# Side-chain swaps at an antibody interface with a Catonella DUF3791 protein

The surface covered by the binder comprised the target's N-terminus, a helical patch of aliphatic side chains beside a lysine, a largely polar central loop and a charged C-terminal tail. The target was a DUF3791 domain-containing protein from Catonella, and the binder was an antibody Fv. All structures and binding effects described here were predicted by computation, and none was measured.

Target sequence: MNAHPILLQKKYARIVVSYAKERNKTVEEALDYFYHSIVYTLMSKGISDMHCMSDAYLVEELILRENEPNRIPRKDE

Starting design: VH: QVQLVQSGAEVKKPGSSVKVSCKASGYTFTDHEIHWVRQAPGQGLEWIGYISPAYGSAEYNQNFKDKATITADESTNTAYMELSSLRSEDTAFYFCARLRTDDDYWGQGTTVTVSS VL: DIQLTQSPSSLSASVGDRVTMSCKSSQSLYDDELRQNLLAWYQQKPGKAPKLLIYWASSLQSGVPSRFSGSGSGTDFTLTISSLQPEDIATYYCHQFSSGYTFGGGTKLEIK

Backbone model:
Amino acid sequence: MNAHPILLQKKYARIVVSYAKERNKTVEEALDYFYHSIVYTLMSKGISDMHCMSDAYLVEELILRENEPNRIPRKDE
Amino acid sequence: QVQLVQSGAEVKKPGSSVKVSCKASGYTFTDHEIHWVRQAPGQGLEWIGYISPAYGSAEYNQNFKDKATITADESTNTAYMELSSLRSEDTAFYFCARLRTDDDYWGQGTTVTVSS
Amino acid sequence: DIQLTQSPSSLSASVGDRVTMSCKSSQSLYDDELRQNLLAWYQQKPGKAPKLLIYWASSLQSGVPSRFSGSGSGTDFTLTISSLQPEDIATYYCHQFSSGYTFGGGTKLEIK
Repeated sequence: MNAHPILLQKKYARIVVSYAKERNKTVEEALDYFYHSIVYTLMSKGISDMHCMSDAYLVEELILRENEPNRIPRKDE
Repeated sequence: QVQLVQSGAEVKKPGSSVKVSCKASGYTFTDHEIHWVRQAPGQGLEWIGYISPAYGSAEYNQNFKDKATITADESTNTAYMELSSLRSEDTAFYFCARLRTDDDYWGQGTTVTVSS
Repeated sequence: DIQLTQSPSSLSASVGDRVTMSCKSSQSLYDDELRQNLLAWYQQKPGKAPKLLIYWASSLQSGVPSRFSGSGSGTDFTLTISSLQPEDIATYYCHQFSSGYTFGGGTKLEIK
């Protein structure tokens, strides 16, 4: 995985904040959910280009996995 | 539809350099890495490296870090691979590819011939 | 670096035969968090770009005939063609994406 560490950390922060706003969660709740999610695992490992996907795509992935935590990531079409 | 279109065949002298382009269309360019893979005549596939256009950064196979330079231009949705100090062993077919776990798109390939 | 060793390097079989080929990894490709093997199989026909057949070691890509299957876990993986067809003439590559990106040396399949 080849992402600048600072840019990737900023992206994580944006995703957590955006998810918290959209789902009416505290930042603390969103942080805990994100860092235990398969979305974070895929992003941190650079798998399925997840670390490259838009913030909006990734927030939607977090929302979709609230009830289906192990679903396969959406294809880009 | 997703499409990767590469520049045309190149014939080069040893010691020179070559820059191959890979123009992407049909998707958001910054959402995906672009990989480069080579195949010498009669040989297998060899991963060269990739670029993340979102981060403007490249990662290389250790064997190519002093040979290849991979870049991207967001304004033209184009990835580039430059090979320096060409040798006859660099004669190969070169692919760009978008390689996701469950999805793949390949350029048509570019022949680079280094005449010794 | 993860090395992938494919065997045999070439293989000749008749139409209708069951064909198997092996890919062995120098390190385990199983990811405990994803519960998946980070291995894929590609088919390459002469003069063409490779095409993805199998991902997650055993998941069949859309549009790939069901006679193709992948099995194995950890370090030992197998691609199987249950009933070989003439259009299956190709070289088959395993590919890992656990640490870096590596292709195996390939298995060239010919029909006799």

Residues were numbered sequentially along each chain, without an antibody numbering scheme. Initially, the heavy chain covered target Met1 to Leu7, the stretch around Ser48 to Met53 and the tail, while CDR-L1 lay against target Ile38 to Ile47. A script chose the swaps, and each mutant was built on and compared with the baseline, the best design up to that point.

## 1. Heavy-chain S57A + light-chain D31E

Heavy-chain Ser57, in CDR-H2, hydrogen-bonded to the backbone of target Asn2, and light-chain Asp31, in CDR-L1, formed a salt bridge with target Lys45. The mutant was predicted to bind much more weakly. It could not be placed reliably on the target. Loss of the hydroxyl or a poorer fit of the longer acid could have been responsible.

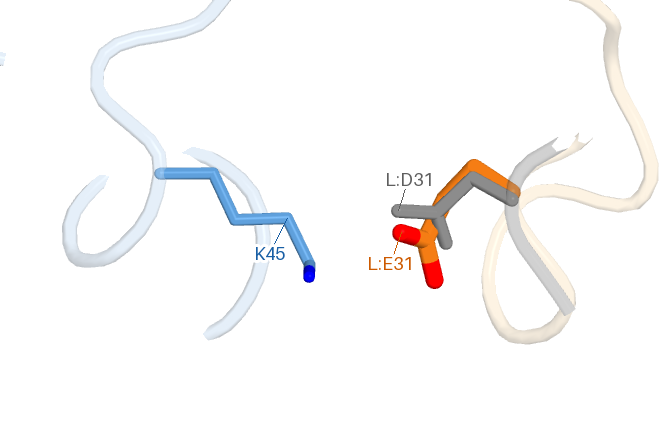
Light-chain D31E overlaid on the baseline pose, with the old side chain in gray, the new one in orange and target Lys45 in blue. These views use one predicted model apiece and draw its polar contacts as dashes; the text goes by what most predictions agree on, which may be fewer bonds.

## 2. Light-chain E33L

Light-chain Glu33, also in CDR-L1, rested against target Thr41 and paired with Lys45. Predicted binding was greatly reduced by leucine. No dependable complex emerged, but the result suggested that a carboxylate near the target lysine mattered more than added hydrophobic surface.

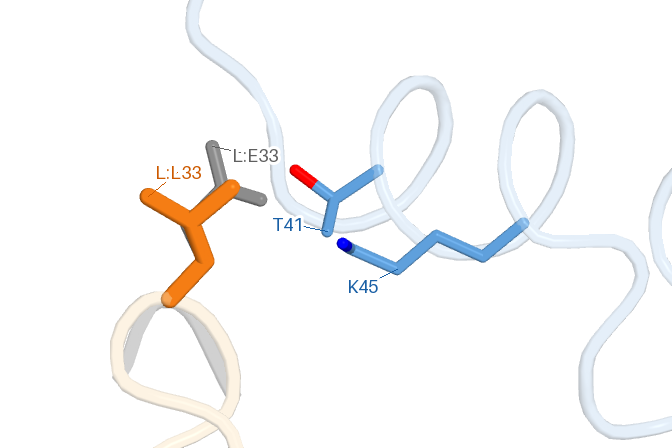
Light-chain E33L overlaid on the baseline pose, beside target Thr41 and Lys45.

## 3. Heavy-chain D31Y + H32R

In CDR-H1, Asp31 touched target Met53 and lay near the like-charged Asp76, while heavy-chain His32 hydrogen-bonded to target Asp49 and Asp76. This pair came out far behind in the prediction. Its binding geometry was uncertain. Although arginine complemented the target's acids in charge, it may have fitted poorly where the compact histidine had sat, and the tyrosine could also have contributed.

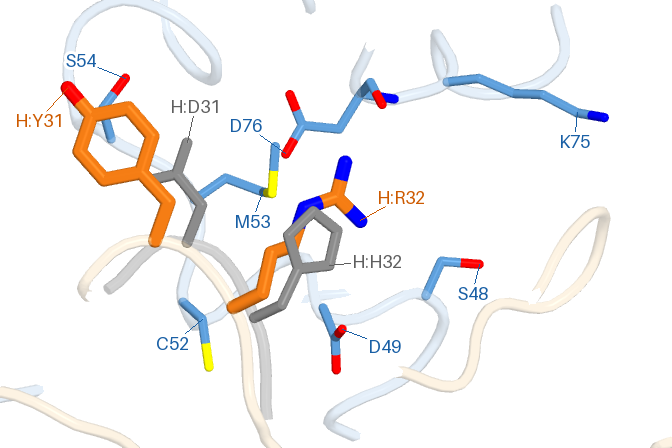
Heavy-chain D31Y + H32R overlaid on the baseline pose, near target Asp49, Met53 and Asp76.

## 4. Heavy-chain D102G + light-chain E33G

Heavy-chain Asp102, in CDR-H3, lay against target Lys75 and bonded to it through its own backbone, while light-chain Glu33 engaged target Thr41 and Lys45. With both glycines, predicted binding was sharply reduced. No reliable arrangement was found. Glycine may have loosened either loop, and the acid facing target Lys45 was again missing, as in mutant 2.

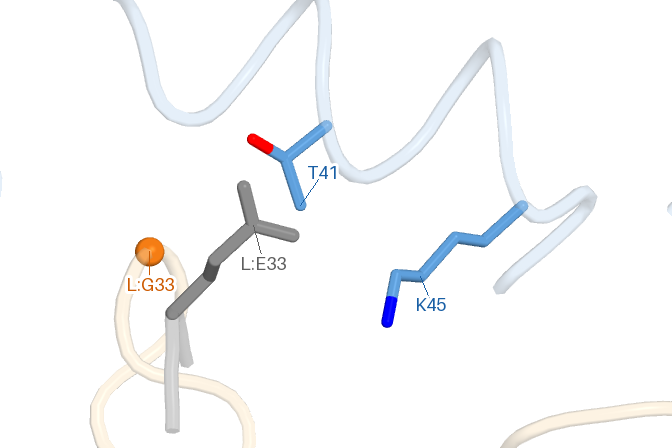
Light-chain E33G with target Thr41 and Lys45.

## 5. Heavy-chain D102E

This swap lengthened the CDR-H3 acid that contacted target Lys75 by one methylene. The mutant was predicted to bind more tightly and became the baseline. Heavy-chain Glu102 now hydrogen-bonded to target Ser48, probably owing to its longer reach. Heavy-chain His32 and Arg100 also gained packing against target Met53 and Asp49, respectively.

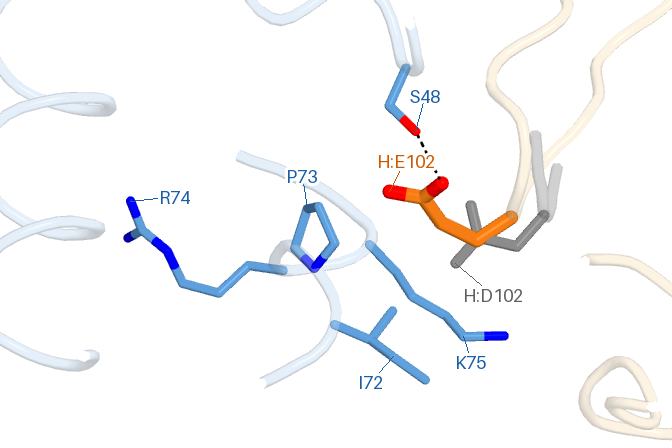
Heavy-chain D102E with target Ser48 and Ile72 to Lys75.

## 6. Heavy-chain E33K + R100P

Heavy-chain Glu33, in CDR-H1, hydrogen-bonded to target His51 and, through its backbone, to the like-charged Asp49. Arg100, in CDR-H3, bonded to target Tyr57 and the backbones of Ser48 and Arg74. Predicted binding was reduced. The lysine reached the backbone of target Gly46, but the proline made no lasting contact, and the bond from heavy-chain Glu102 to target Ser48 disappeared. Losing the arginine's network plausibly outweighed any relief of charge repulsion.

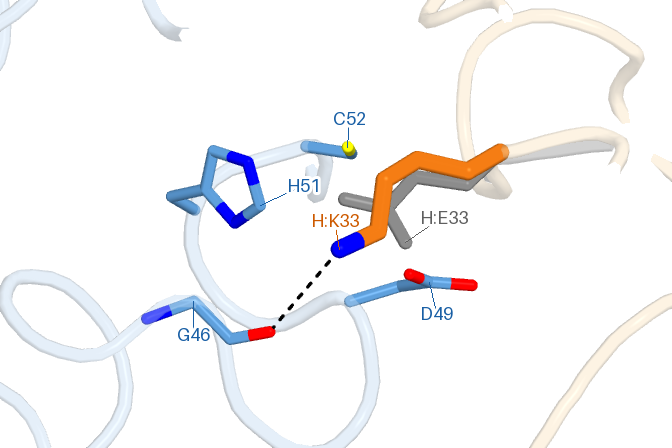
Heavy-chain E33K with target Gly46, Asp49 and His51.

## 7. Heavy-chain Y50S

Tyr50, in CDR-H2, leaned on target Asn2 and hydrogen-bonded to its backbone. Serine came out ahead in the prediction and was carried forward. It bonded to Asn2 through both side chain and backbone, while heavy-chain Glu33 and Ser52 gained contacts with that residue and heavy-chain Ser57 and Glu59 lost some. Removing the ring apparently let the target's N-terminus settle into a better position.

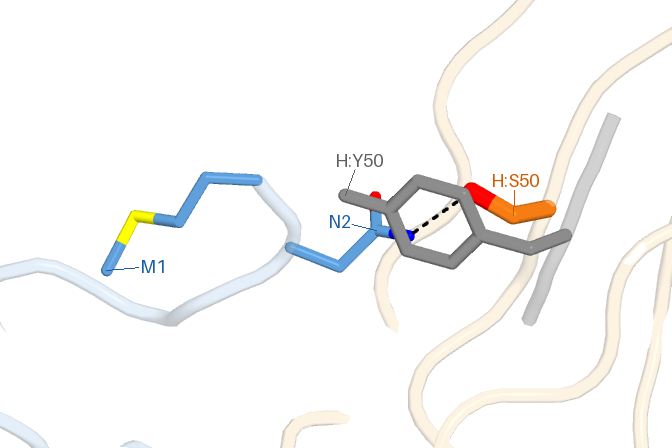
Heavy-chain Y50S with target Met1 and Asn2.

## 8. Heavy-chain Y55F + E102R

Tyr55, in CDR-H2, nestled among target Ala3, His4, Leu7, Leu8 and His51 and hydrogen-bonded to the His51 backbone. Heavy-chain Glu102 bonded to target Ser48. Much weaker binding was predicted for the mutant, which had no trustworthy placement. Either the missing hydroxyl or a positive charge near the target's Arg74 and Lys75 could have explained this.

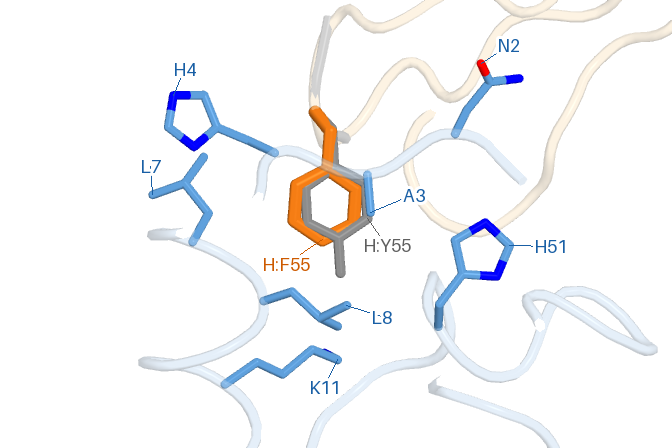
Heavy-chain Y55F overlaid on the baseline pose, among target Ala3, Leu7, Leu8 and His51.

## 9. Light-chain L34E

Leu34, in CDR-L1, covered the helical patch formed by target Ile38, Thr41 and Leu42. Glutamate left the design far behind in the prediction. Its contacts could not be assigned, but burying a charge against this mostly nonpolar surface was probably costly.

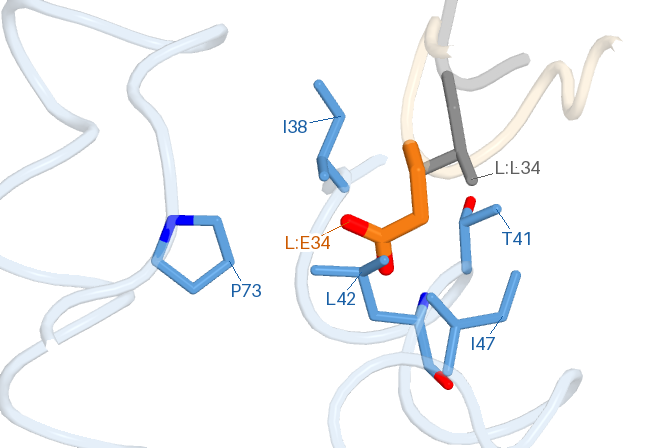
Light-chain L34E overlaid on the baseline pose, facing target Ile38, Thr41 and Leu42.

## 10. Heavy-chain D31Y + E33S

In this baseline, heavy-chain Asp31 only grazed the target near Met53, whereas heavy-chain Glu33 hydrogen-bonded to target Asn2, Asp49 and His51. Predicted binding was essentially unchanged, and the baseline was retained. The tyrosine met target Ser54 and Glu77, and the serine bonded to target Asn2 and Asp49 but no longer reached His51, so gains and losses may have cancelled. Tolerance of the tyrosine here made H32R the likelier cause of the loss in mutant 3.

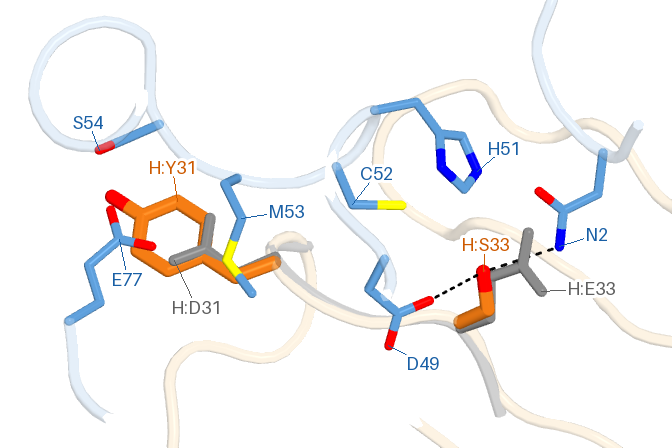
Heavy-chain D31Y + E33S with target Asn2, Asp49, His51, Ser54 and Glu77.

## 11. Heavy-chain Y55K + S57N

Heavy-chain Tyr55 lay between the target's N-terminal segment and His51, and heavy-chain Ser57 now bonded to the backbone of target Ala3. The mutant was predicted to bind far more weakly. The lysine kept contact only with target Leu7, the asparagine merely brushed target Met1 and His4, and neighbouring contacts with Asn2 were lost. A flexible, charged chain seemed a poor substitute for the ring, although its effect was not isolated.

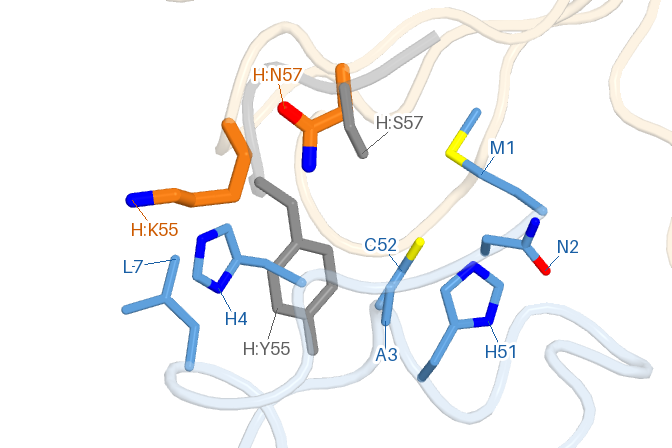
Heavy-chain Y55K + S57N with target Met1 to His4, Leu7 and His51.

## 12. Heavy-chain Y55E

The same tyrosine, whose partners included target Leu7, Leu8 and His51, was replaced by an acid. Predicted binding was strongly reduced. Glutamate made only glancing contact with target Asn2, Ala3 and His4, and heavy-chain Glu33 and Ser50 lost hydrogen bonds to Asn2. The ring therefore appeared both to cover the leucines and to steady the target's N-terminus.

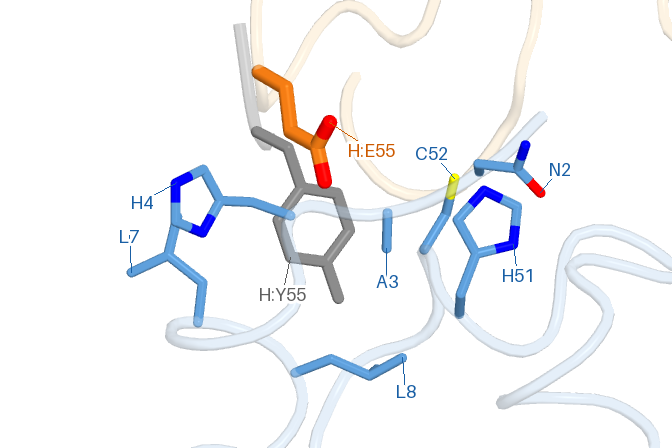
Heavy-chain Y55E with target Asn2 to His4, Leu7, Leu8 and His51.

## 13. Heavy-chain Y55L

Leucine next took the place of the ring that spanned target Ala3, His4, Leu7, Leu8 and His51. It came out behind in the prediction, though by less than glutamate. It retained packing only with Ala3 and His51, and nearby bonds to target Asn2 were again lost. Hydrophobic character evidently helped, but without supplying the breadth of an aromatic ring.

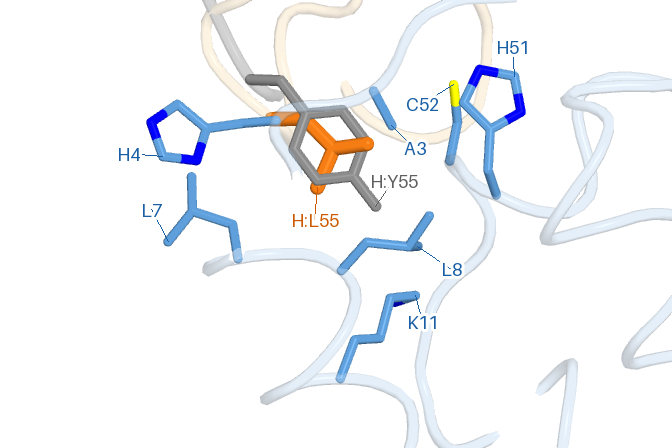
Heavy-chain Y55L with target Ala3, Leu7, Leu8 and His51.

## 14. Heavy-chain E102M

Heavy-chain Glu102, the hydrogen-bond partner of target Ser48, was exchanged for an uncharged residue of similar length. The mutant was predicted to bind much more weakly, and its orientation remained unresolved. Length alone thus seemed insufficient. A need for a carboxylate fitted this result and those of the glycine and arginine mutants, although both of those carried another swap.

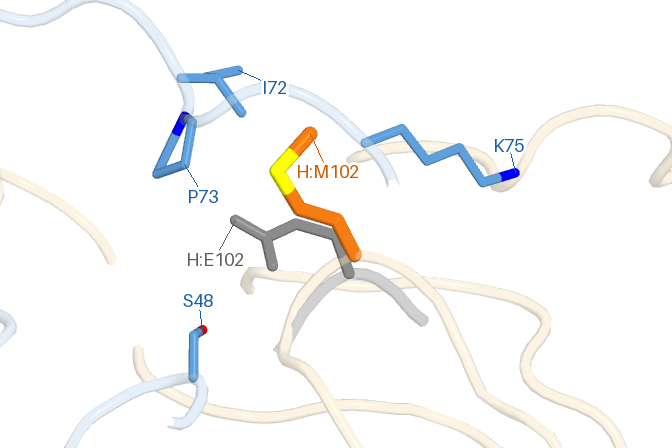
Heavy-chain E102M with target Ser48, Pro73 and Lys75.

## 15. Heavy-chain S52A + A58S

Within CDR-H2, Ser52 sat against target Asn2, which heavy-chain Ala58 scarcely reached. Predicted binding was improved, and both swaps entered the baseline. The new alanine preserved the packing, while heavy-chain Ser57 and the backbone of Ser58 gained hydrogen bonds to Asn2 and heavy-chain Glu33 let go of it. The loop may have cradled the asparagine more closely, but neither swap could be credited alone.

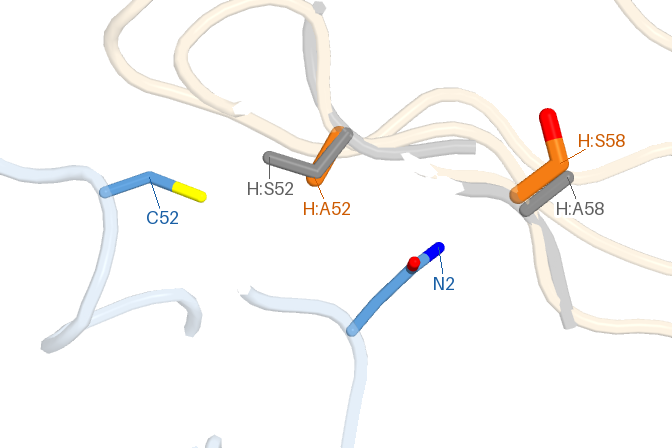
Heavy-chain S52A + A58S with target Asn2 and Cys52.

## 16. Heavy-chain T101V + light-chain Q61D

Thr101, in CDR-H3, hydrogen-bonded to target Ser48, whereas Gln61, in CDR-L2, had no persistent target contact. The pair came out ahead in the prediction and was kept. Valine packed against Ser48, which gained a hydrogen bond from heavy-chain Arg100, and the aspartate lightly touched target Lys75. Heavy-chain Asp103 also met Lys75, and light-chain Gln36 met target Ile72. Closer packing, attraction to the tail's basic residues or both may have contributed.

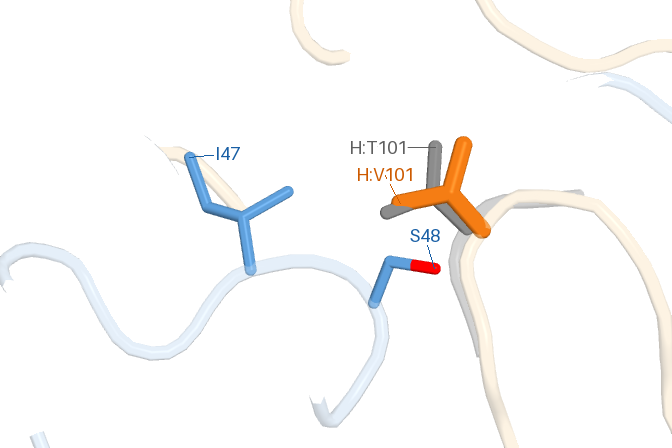
Heavy-chain T101V with target Ile47 and Ser48.

## 17. Heavy-chain Y55F + light-chain S62T

Heavy-chain Tyr55 still bonded to the backbone of target His51, and its packing now extended to Cys52. Ser62, in CDR-L2, touched target Lys75. The prediction showed no appreciable change, so neither swap was adopted. Phenylalanine kept all the ring's packing partners without the hydrogen bond, and threonine skimmed target Lys75 and Asp76. The hydroxyl thus appeared dispensable, which pointed to E102R as the main liability in mutant 8.

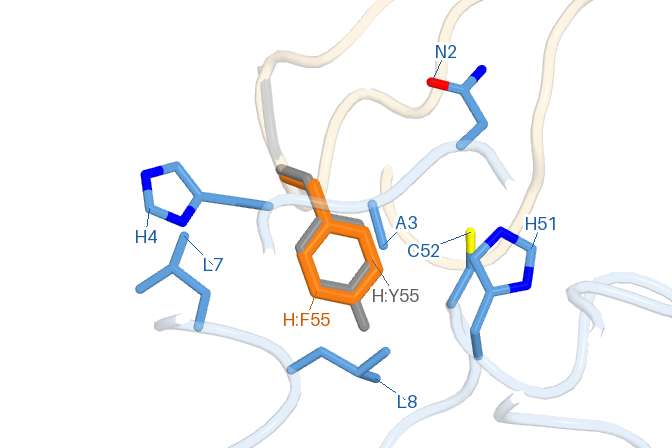
Heavy-chain Y55F with target Ala3, His4, Leu7, Leu8, His51 and Cys52.

## 18. Heavy-chain E33N + light-chain D61Q

Heavy-chain Glu33 hydrogen-bonded to target His51 and, through its backbone, to Asp49. Light-chain Asp61, here returned to glutamine, lay at the edge of target Lys75. Predicted binding was greatly reduced. The binder shifted, with the asparagine contacting target Asp49 and Cys52, the glutamine holding no contact and heavy-chain His32 losing its grip on Asp49. Since earlier baselines had accommodated the glutamine, the asparagine was the likelier cause of the shift, though the reversion may have added to the loss.

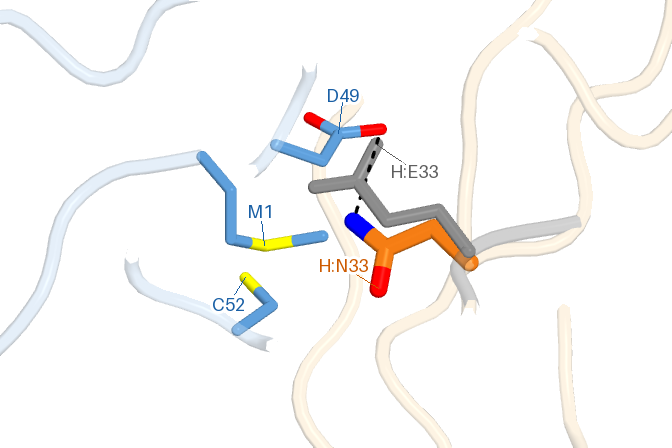
Heavy-chain E33N near target Met1, Asp49 and Cys52, with the baseline binder overlaid on the new pose.

## The final design and the target's preferences

Mutant 16 was the best design overall and was predicted to bind much more tightly than the start, with a confidently modelled interface. It carried heavy-chain Y50S + S52A + A58S + T101V + D102E and light-chain Q61D.

Final design: VH: QVQLVQSGAEVKKPGSSVKVSCKASGYTFTDHEIHWVRQAPGQGLEWIGSIAPAYGSSEYNQNFKDKATITADESTNTAYMELSSLRSEDTAFYFCARLRVEDDYWGQGTTVTVSS VL: DIQLTQSPSSLSASVGDRVTMSCKSSQSLYDDELRQNLLAWYQQKPGKAPKLLIYWASSLDSGVPSRFSGSGSGTDFTLTISSLQPEDIATYYCHQFSSGYTFGGGTKLEIK

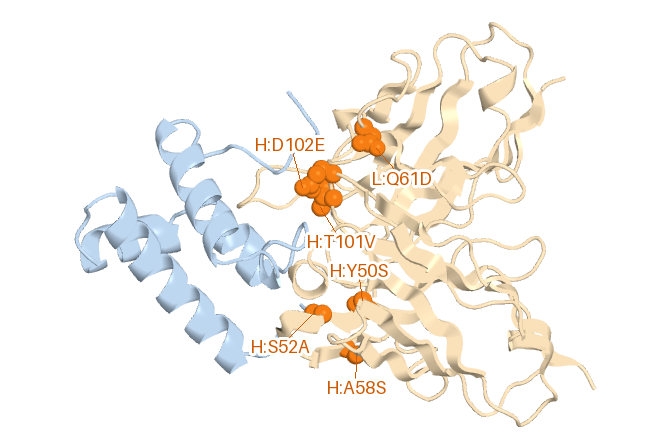
The final complex, with the target in pale blue, the binder in pale orange and side chains that differ from the start as orange spheres.

At the target's N-terminus, the predictions favored an aromatic ring at heavy-chain position 55, covering target Leu7, Leu8 and His51. Tyrosine or phenylalanine served, whereas leucine fell short and mutants with a charge there fell further. Around target Asn2, they favored small CDR-H2 residues: serine at 50, and alanine at 52 together with serine at 58.

At target Ser48, Asp49 and His51, the favored design retained heavy-chain His32, Glu33 and Arg100 and had glutamate at heavy-chain 102. Serine at heavy-chain 33 was tolerated alongside D31Y, but no mutant that removed this acid's apparent repulsion with Asp49 improved predicted binding. Heavy-chain Val101 and light-chain Asp61 were favored as a pair.

On the helical patch, the predictions favored hydrophobic light-chain Leu34 against target Ile38 and Leu42, with light-chain Glu33 and, less certainly, Asp31 pairing with target Lys45. They argued most strongly against placing charge on either nonpolar patch and against removing the carboxylates at light-chain 33 and heavy-chain 102.